# Mutating a helical minibinder against catechol 2,3-dioxygenase

The starting design was a 63-residue minibinder that laid two helices against catechol 2,3-dioxygenase from Micromonosporaceae.

Target sequence: MAVQLNHTIVHTRDKRRSAQFLVQLLGLAQPTEYGPFLVVHVANDVSLDFVDDPGTIQPQHYAFLVTEKEFDQIFERIKAQGLTYWADPFHRRPGRINTNDGGRGVYWADPDGHNLEIITRPYGG

Starting binder: SEEEVRRAQREKRRAMRELMRAYKRWKAEGPGASEEIKRDYRQAIQNQSQARQRLIQAKRRAQ

The binder's first helix covered the target's Tyr34 to Phe37 and reached Lys15 and the stretch from Asp52 to Pro54. Its second helix ran from Pro54, across strand residues Val51, Asp49 and His7, toward the target's N-terminus.

All structures and binding changes described here were computed, not measured. Each candidate carried one mutation and was compared with the reference, the best design up to that point.

## 1. Position 45

The first candidate had phenylalanine in place of Ile45, a second-helix residue resting on the target's Val51. It was predicted to bind worse. No reliable placement of the binder emerged, so crowding by the larger ring is only a possible explanation.

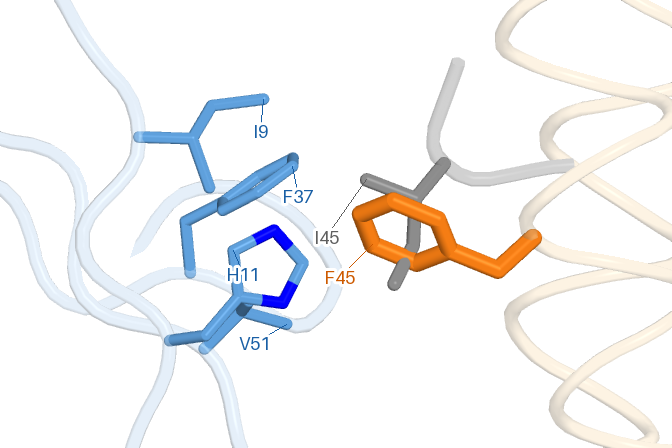
Phenylalanine (orange) in place of Ile45 (gray), with the target's Ile9, Phe37 and Val51 in blue. Each close-up shows one of several predicted models, with close polar atoms joined by dashes; a bond that most other predictions lack is treated as absent in the text.

## 2. Position 56

Methionine was tried in place of Ile56, which lay against the target's Asn6. The modelled result was essentially no change in binding. Methionine kept the contact, suggesting that either nonpolar shape served.

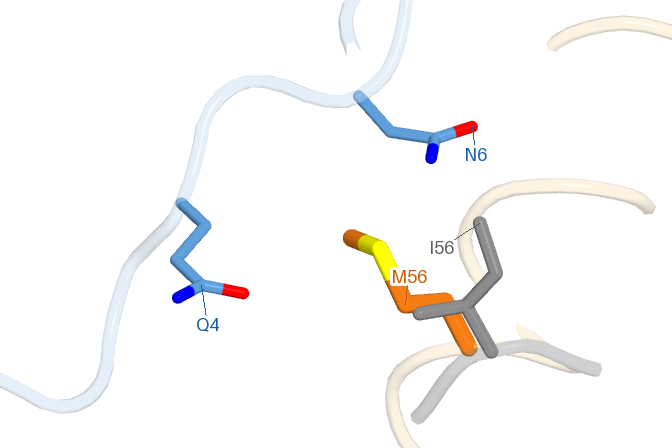
Methionine in place of Ile56, with the target's Gln4 and Asn6.

## 3. Position 60

Isoleucine went in place of Arg60, which hydrogen-bonded to the backbone of the target's Ala2. Predicted affinity stood about level with the reference. Isoleucine leaned on the target's Met1 instead, so this peripheral hydrogen bond seemed dispensable.

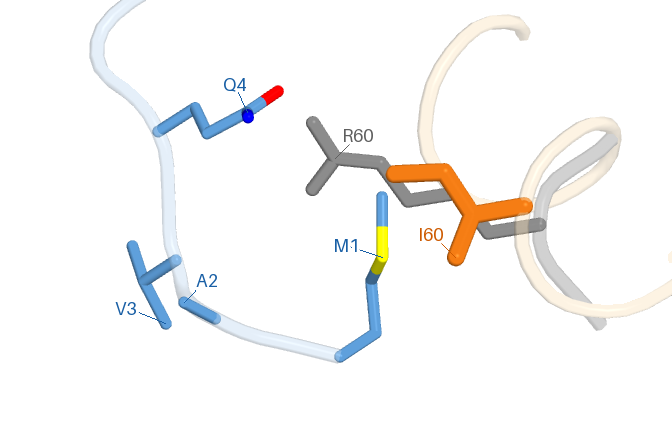
Isoleucine in place of Arg60, with the target's Met1 to Gln4.

## 4. Position 42

This candidate had lysine in place of Arg42, a second-helix residue that only grazed the target's Asp53, Pro54 and Gly55. Computed affinity was roughly unchanged. Lysine rested on Pro54, and the binder's Arg52 met the target's Tyr34. One long, positive side chain apparently substituted for another.

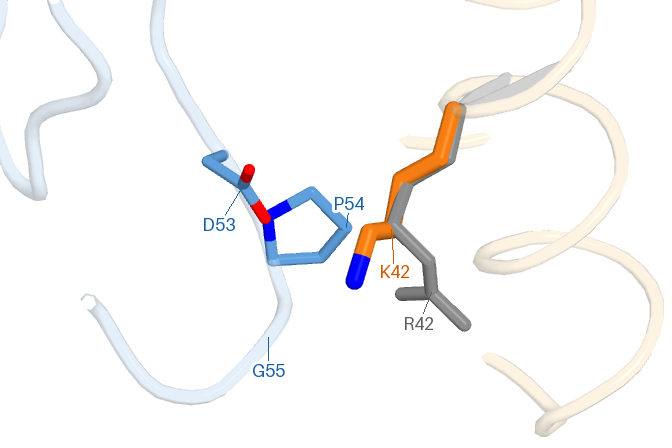
Lysine in place of Arg42, with the target's Asp53, Pro54 and Gly55.

## 5. Position 41

Methionine was put in place of Tyr41, on the second helix, which lay against the target's Pro54 and hydrogen-bonded to the backbone of Asp52. With this mutation, the binder was expected to bind worse. Its position was too uncertain for contacts to explain the loss.

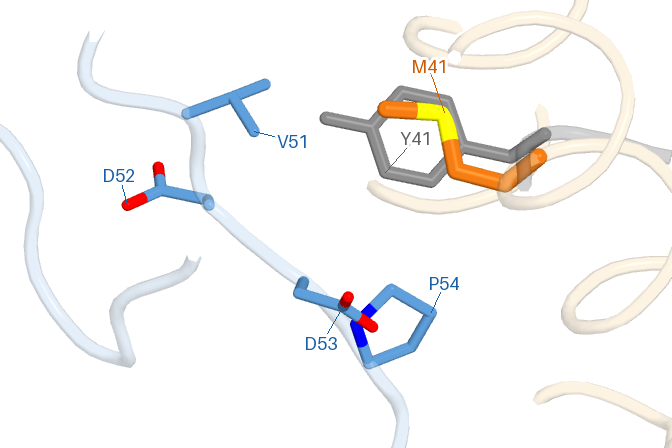
Methionine in place of Tyr41, with the target's Val51 to Pro54.

## 6. Position 48

Glutamate was tried in place of Gln48, a second-helix residue hydrogen-bonded to the target's Tyr34. The prediction was a better binder, and this candidate became the reference.

Glutamate kept the bond and also nestled against Tyr34. Elsewhere, the binder's Arg42 formed a salt bridge with the target's Asp53, while its Ile45 reached the target's Ile9 and its Arg52 met Tyr34. A carboxylate accepts hydrogen bonds more strongly than an amide, which may have helped seat the whole helix.

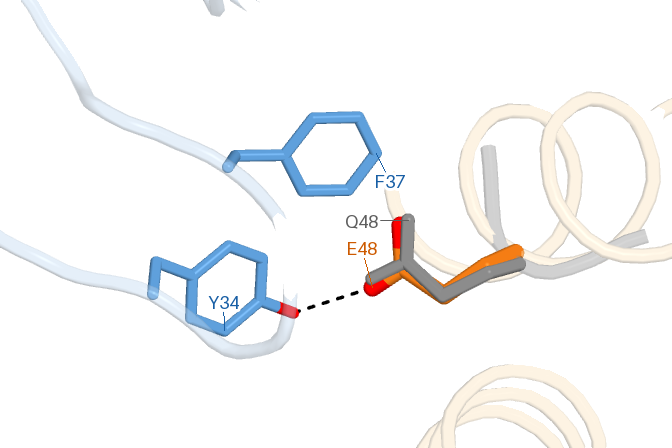
Glutamate in place of Gln48, with the target's Tyr34 and Phe37.

## 7. Position 20

Arginine went in place of Met20, which touched the target's Gly35 and Pro36 from the first helix. Modelled affinity stayed close to that of the reference. Arginine merely brushed Gly35, implying that the methionine's contacts contributed little.

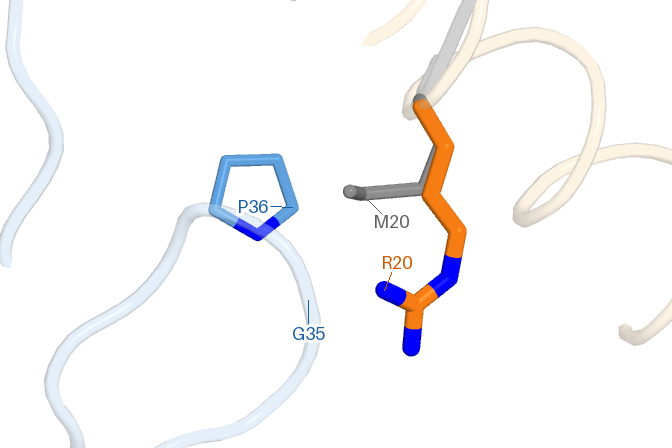
Arginine in place of Met20, with the target's Gly35 and Pro36.

## 8. Position 41

Methionine in place of Tyr41 was tried again, now alongside Glu48. Here the tyrosine lay against the target's Asp52 and Pro54, still bonded to the Asp52 backbone. Predicted affinity was reduced. Methionine retained only the Pro54 contact, and a flexible chain probably covered proline less well than a flat ring.

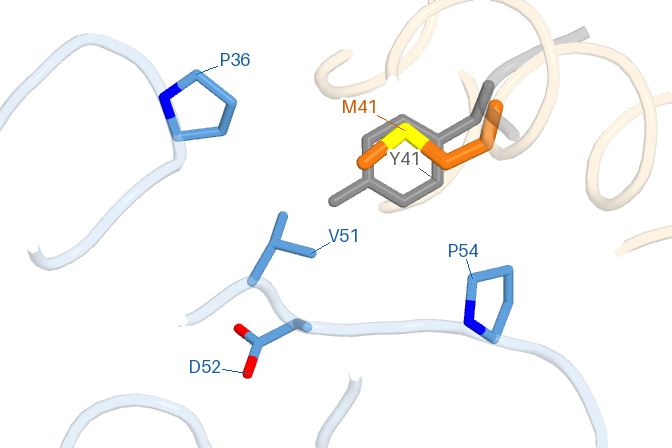
Methionine in place of Tyr41, with the target's Pro36, Val51, Asp52 and Pro54.

## 9. Position 41

Next came glutamate in place of Tyr41, the same neighbor of the target's Asp52 and Pro54. This binder was predicted to bind worse. Glutamate sat close to the target's Asp53, so charge repulsion probably compounded the loss of the ring. New polar contacts from the binder's Tyr23, Lys27 and Arg42 did not compensate.

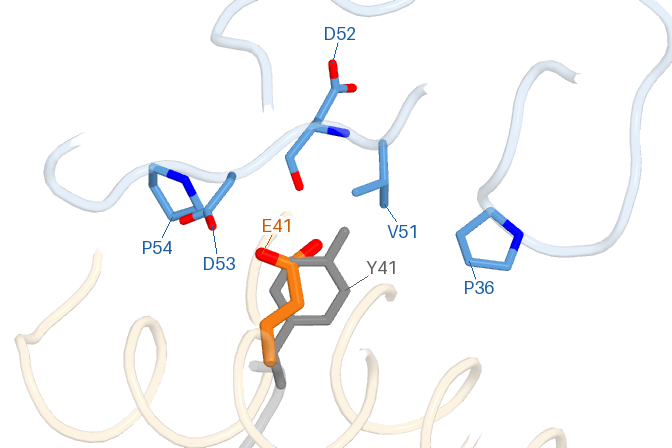
Glutamate in place of Tyr41, with the target's Asp52, Asp53 and Pro54.

## 10. Position 26

Tyrosine was put in place of Trp26, a first-helix residue spanning the target's Asp52 and Pro54. The computed result was a weaker binder. Tyrosine reached only Pro54, suggesting that tryptophan's broader surface mattered.

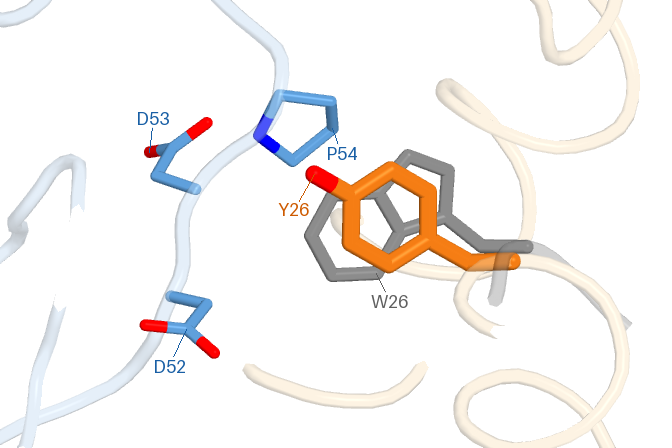
Tyrosine in place of Trp26, with the target's Asp52, Asp53 and Pro54.

## 11. Position 23

This candidate had aspartate in place of Tyr23, a first-helix residue that hydrogen-bonded to the target's Lys15 and rested on Pro36. Predicted affinity stood far above that of the reference. The mutation joined Glu48 in the new reference.

Aspartate scarcely met Pro36. The binder's Arg42 gained a hydrogen bond to the backbone of the target's Thr56, and its Ser49 settled against the target's His7, although its Lys27 approached the like-charged Lys15. Removing a bulky ring may have let the helices settle, or the acid may have eased the nearby positive charge, but the contacts did not clearly explain so large a gain.

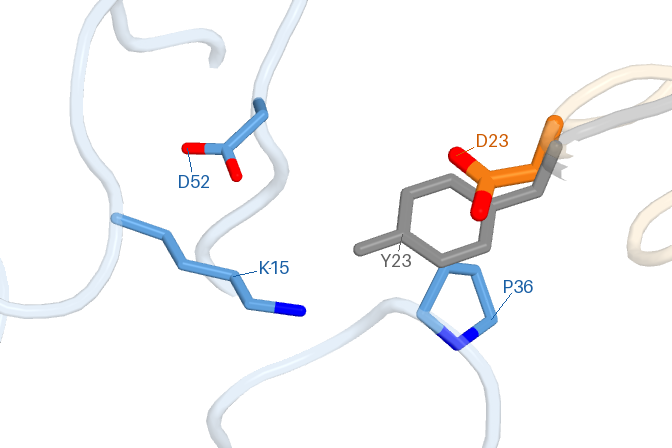
Aspartate in place of Tyr23, with the target's Lys15, Pro36 and Asp52.

## 12. Position 12

Leucine went in place of Lys12, which hydrogen-bonded to the target's Tyr34 from the first helix. Expected affinity was about unchanged. Leucine hardly reached Tyr34, and the binder's Ser49 no longer pressed against the target's His7. Neither interaction appeared essential.

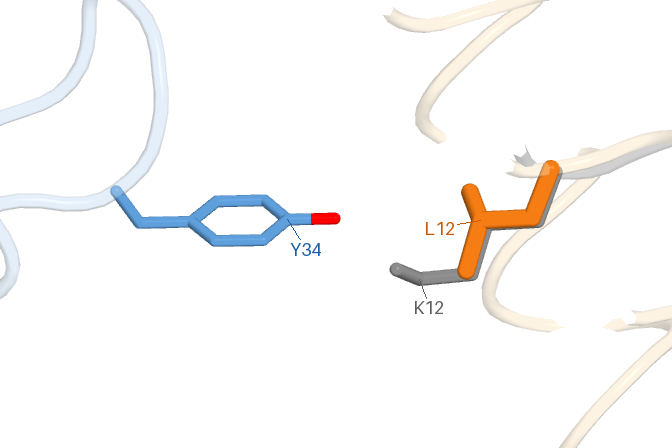
Leucine in place of Lys12, with the target's Tyr34.

## 13. Position 19

Phenylalanine was tried in place of Leu19, which sat against the target's Pro36 and Phe37 from the first helix. With this mutation, the binder was predicted to bind far worse.

The ring touched both residues, and the binder's Asp23 and Lys27 gained contacts with the target's Pro36 and Asp52, respectively. However, the binder's Met20, Arg42 and Ser49 lost their packing against the target's Gly35, Asp53 and His7. The extra bulk probably shifted both helices.

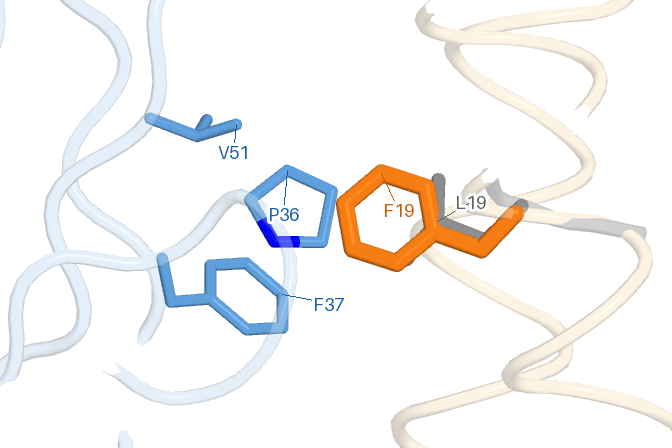
Phenylalanine in place of Leu19, with the target's Pro36, Phe37 and Val51.

## 14. Position 42

Asparagine was put in place of Arg42, which by now lay along the target's Asp53 and Gly55, with a salt bridge to Asp53 and a hydrogen bond to the Thr56 backbone. The prediction was a much weaker binder. Asparagine only skimmed the target's His11 and Asp53, apparently lacking the reach and charge that arginine and lysine shared.

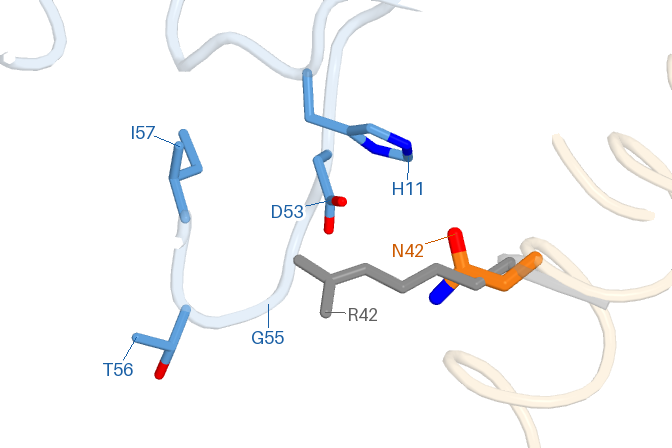
Asparagine in place of Arg42, with the target's His11, Asp53, Gly55 and Thr56.

## 15. Position 48

Aspartate went in place of Glu48, which both touched and hydrogen-bonded to the target's Tyr34. Computed affinity fell far below that of the reference. Aspartate made only glancing contact with the target's Tyr34 and Phe37, and the binder's Ser49 lost its packing against the target's His7. The charge was the same, so the side chain was probably one methylene too short.

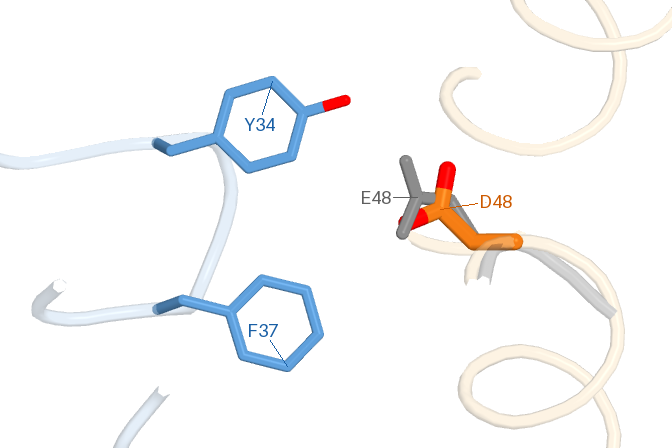
Aspartate in place of Glu48, with the target's Tyr34 and Phe37.

## 16. Position 41

This candidate had phenylalanine in place of Tyr41, which still rested on the target's Pro54 and bonded to the Asp52 backbone. Predicted affinity improved, and Phe41 joined Glu48 and Asp23 in the reference.

Phenylalanine gave up the hydrogen bond and lay against the target's Asp53 and Pro54. Taken with methionine and glutamate, this suggested that the ring was what counted. The hydroxyl may have cost more to strip of water than its bond repaid.

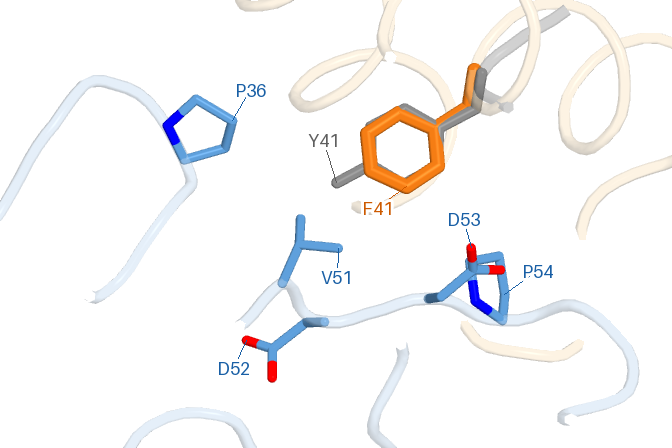
Phenylalanine in place of Tyr41, with the target's Asp52, Asp53 and Pro54.

## 17. Position 60

Glutamine was tried in place of Arg60, now hydrogen-bonded to the target's Gln4. The binder was expected to bind about the same. Glutamine made no lasting contact with the target, again suggesting that this end of the helix mattered little.

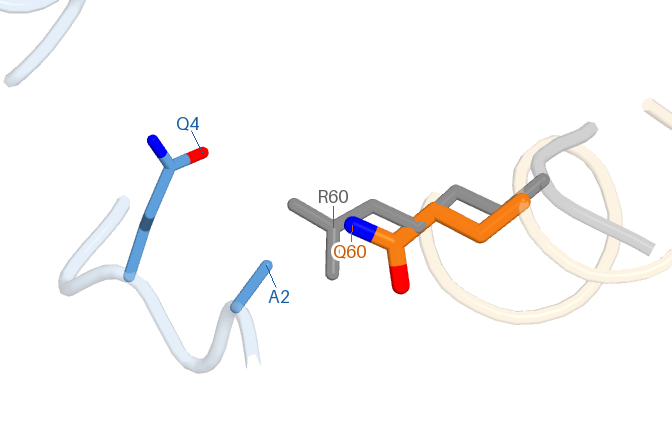
Glutamine in place of Arg60, with the target's Ala2 and Gln4.

## The final design

The best design was candidate 16, carrying aspartate in place of Tyr23, phenylalanine in place of Tyr41 and glutamate in place of Gln48. It was predicted to bind far better than the starting design, and its interface was modelled with confidence.

Final binder: SEEEVRRAQREKRRAMRELMRADKRWKAEGPGASEEIKRDFRQAIQNESQARQRLIQAKRRAQ

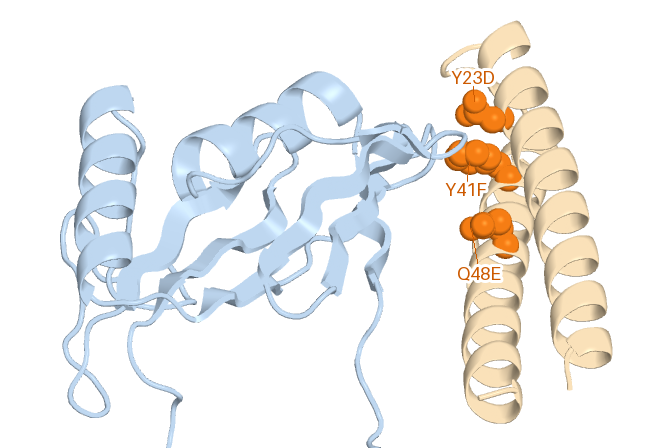
The final complex, with the target pale blue, the binder pale orange and the mutated side chains as orange spheres.

## What this target wants from a binder

Around the target's Asp52 to Thr56, the predictions favored aromatic rings and a long, positive side chain: tryptophan at binder position 26, phenylalanine at 41 and arginine at 42. Opposite the target's Tyr34, they favored glutamate at 48, which combined charge with reach. The hydrophobic patch formed by the target's Ile9, Pro36, Phe37 and Val51 suited leucine at 19 and isoleucine at 45. At 23, near the target's Lys15, aspartate was strongly preferred to tyrosine, for uncertain reasons. Binder positions 12, 20, 56 and 60 tolerated the mutations tried.

The predictions argued against phenylalanine at 19 or 45, a smaller ring at 26, and shorter side chains at 42 or 48. At 41, they disfavored giving up the ring, whether for a flexible chain or for an acid beside the target's Asp53.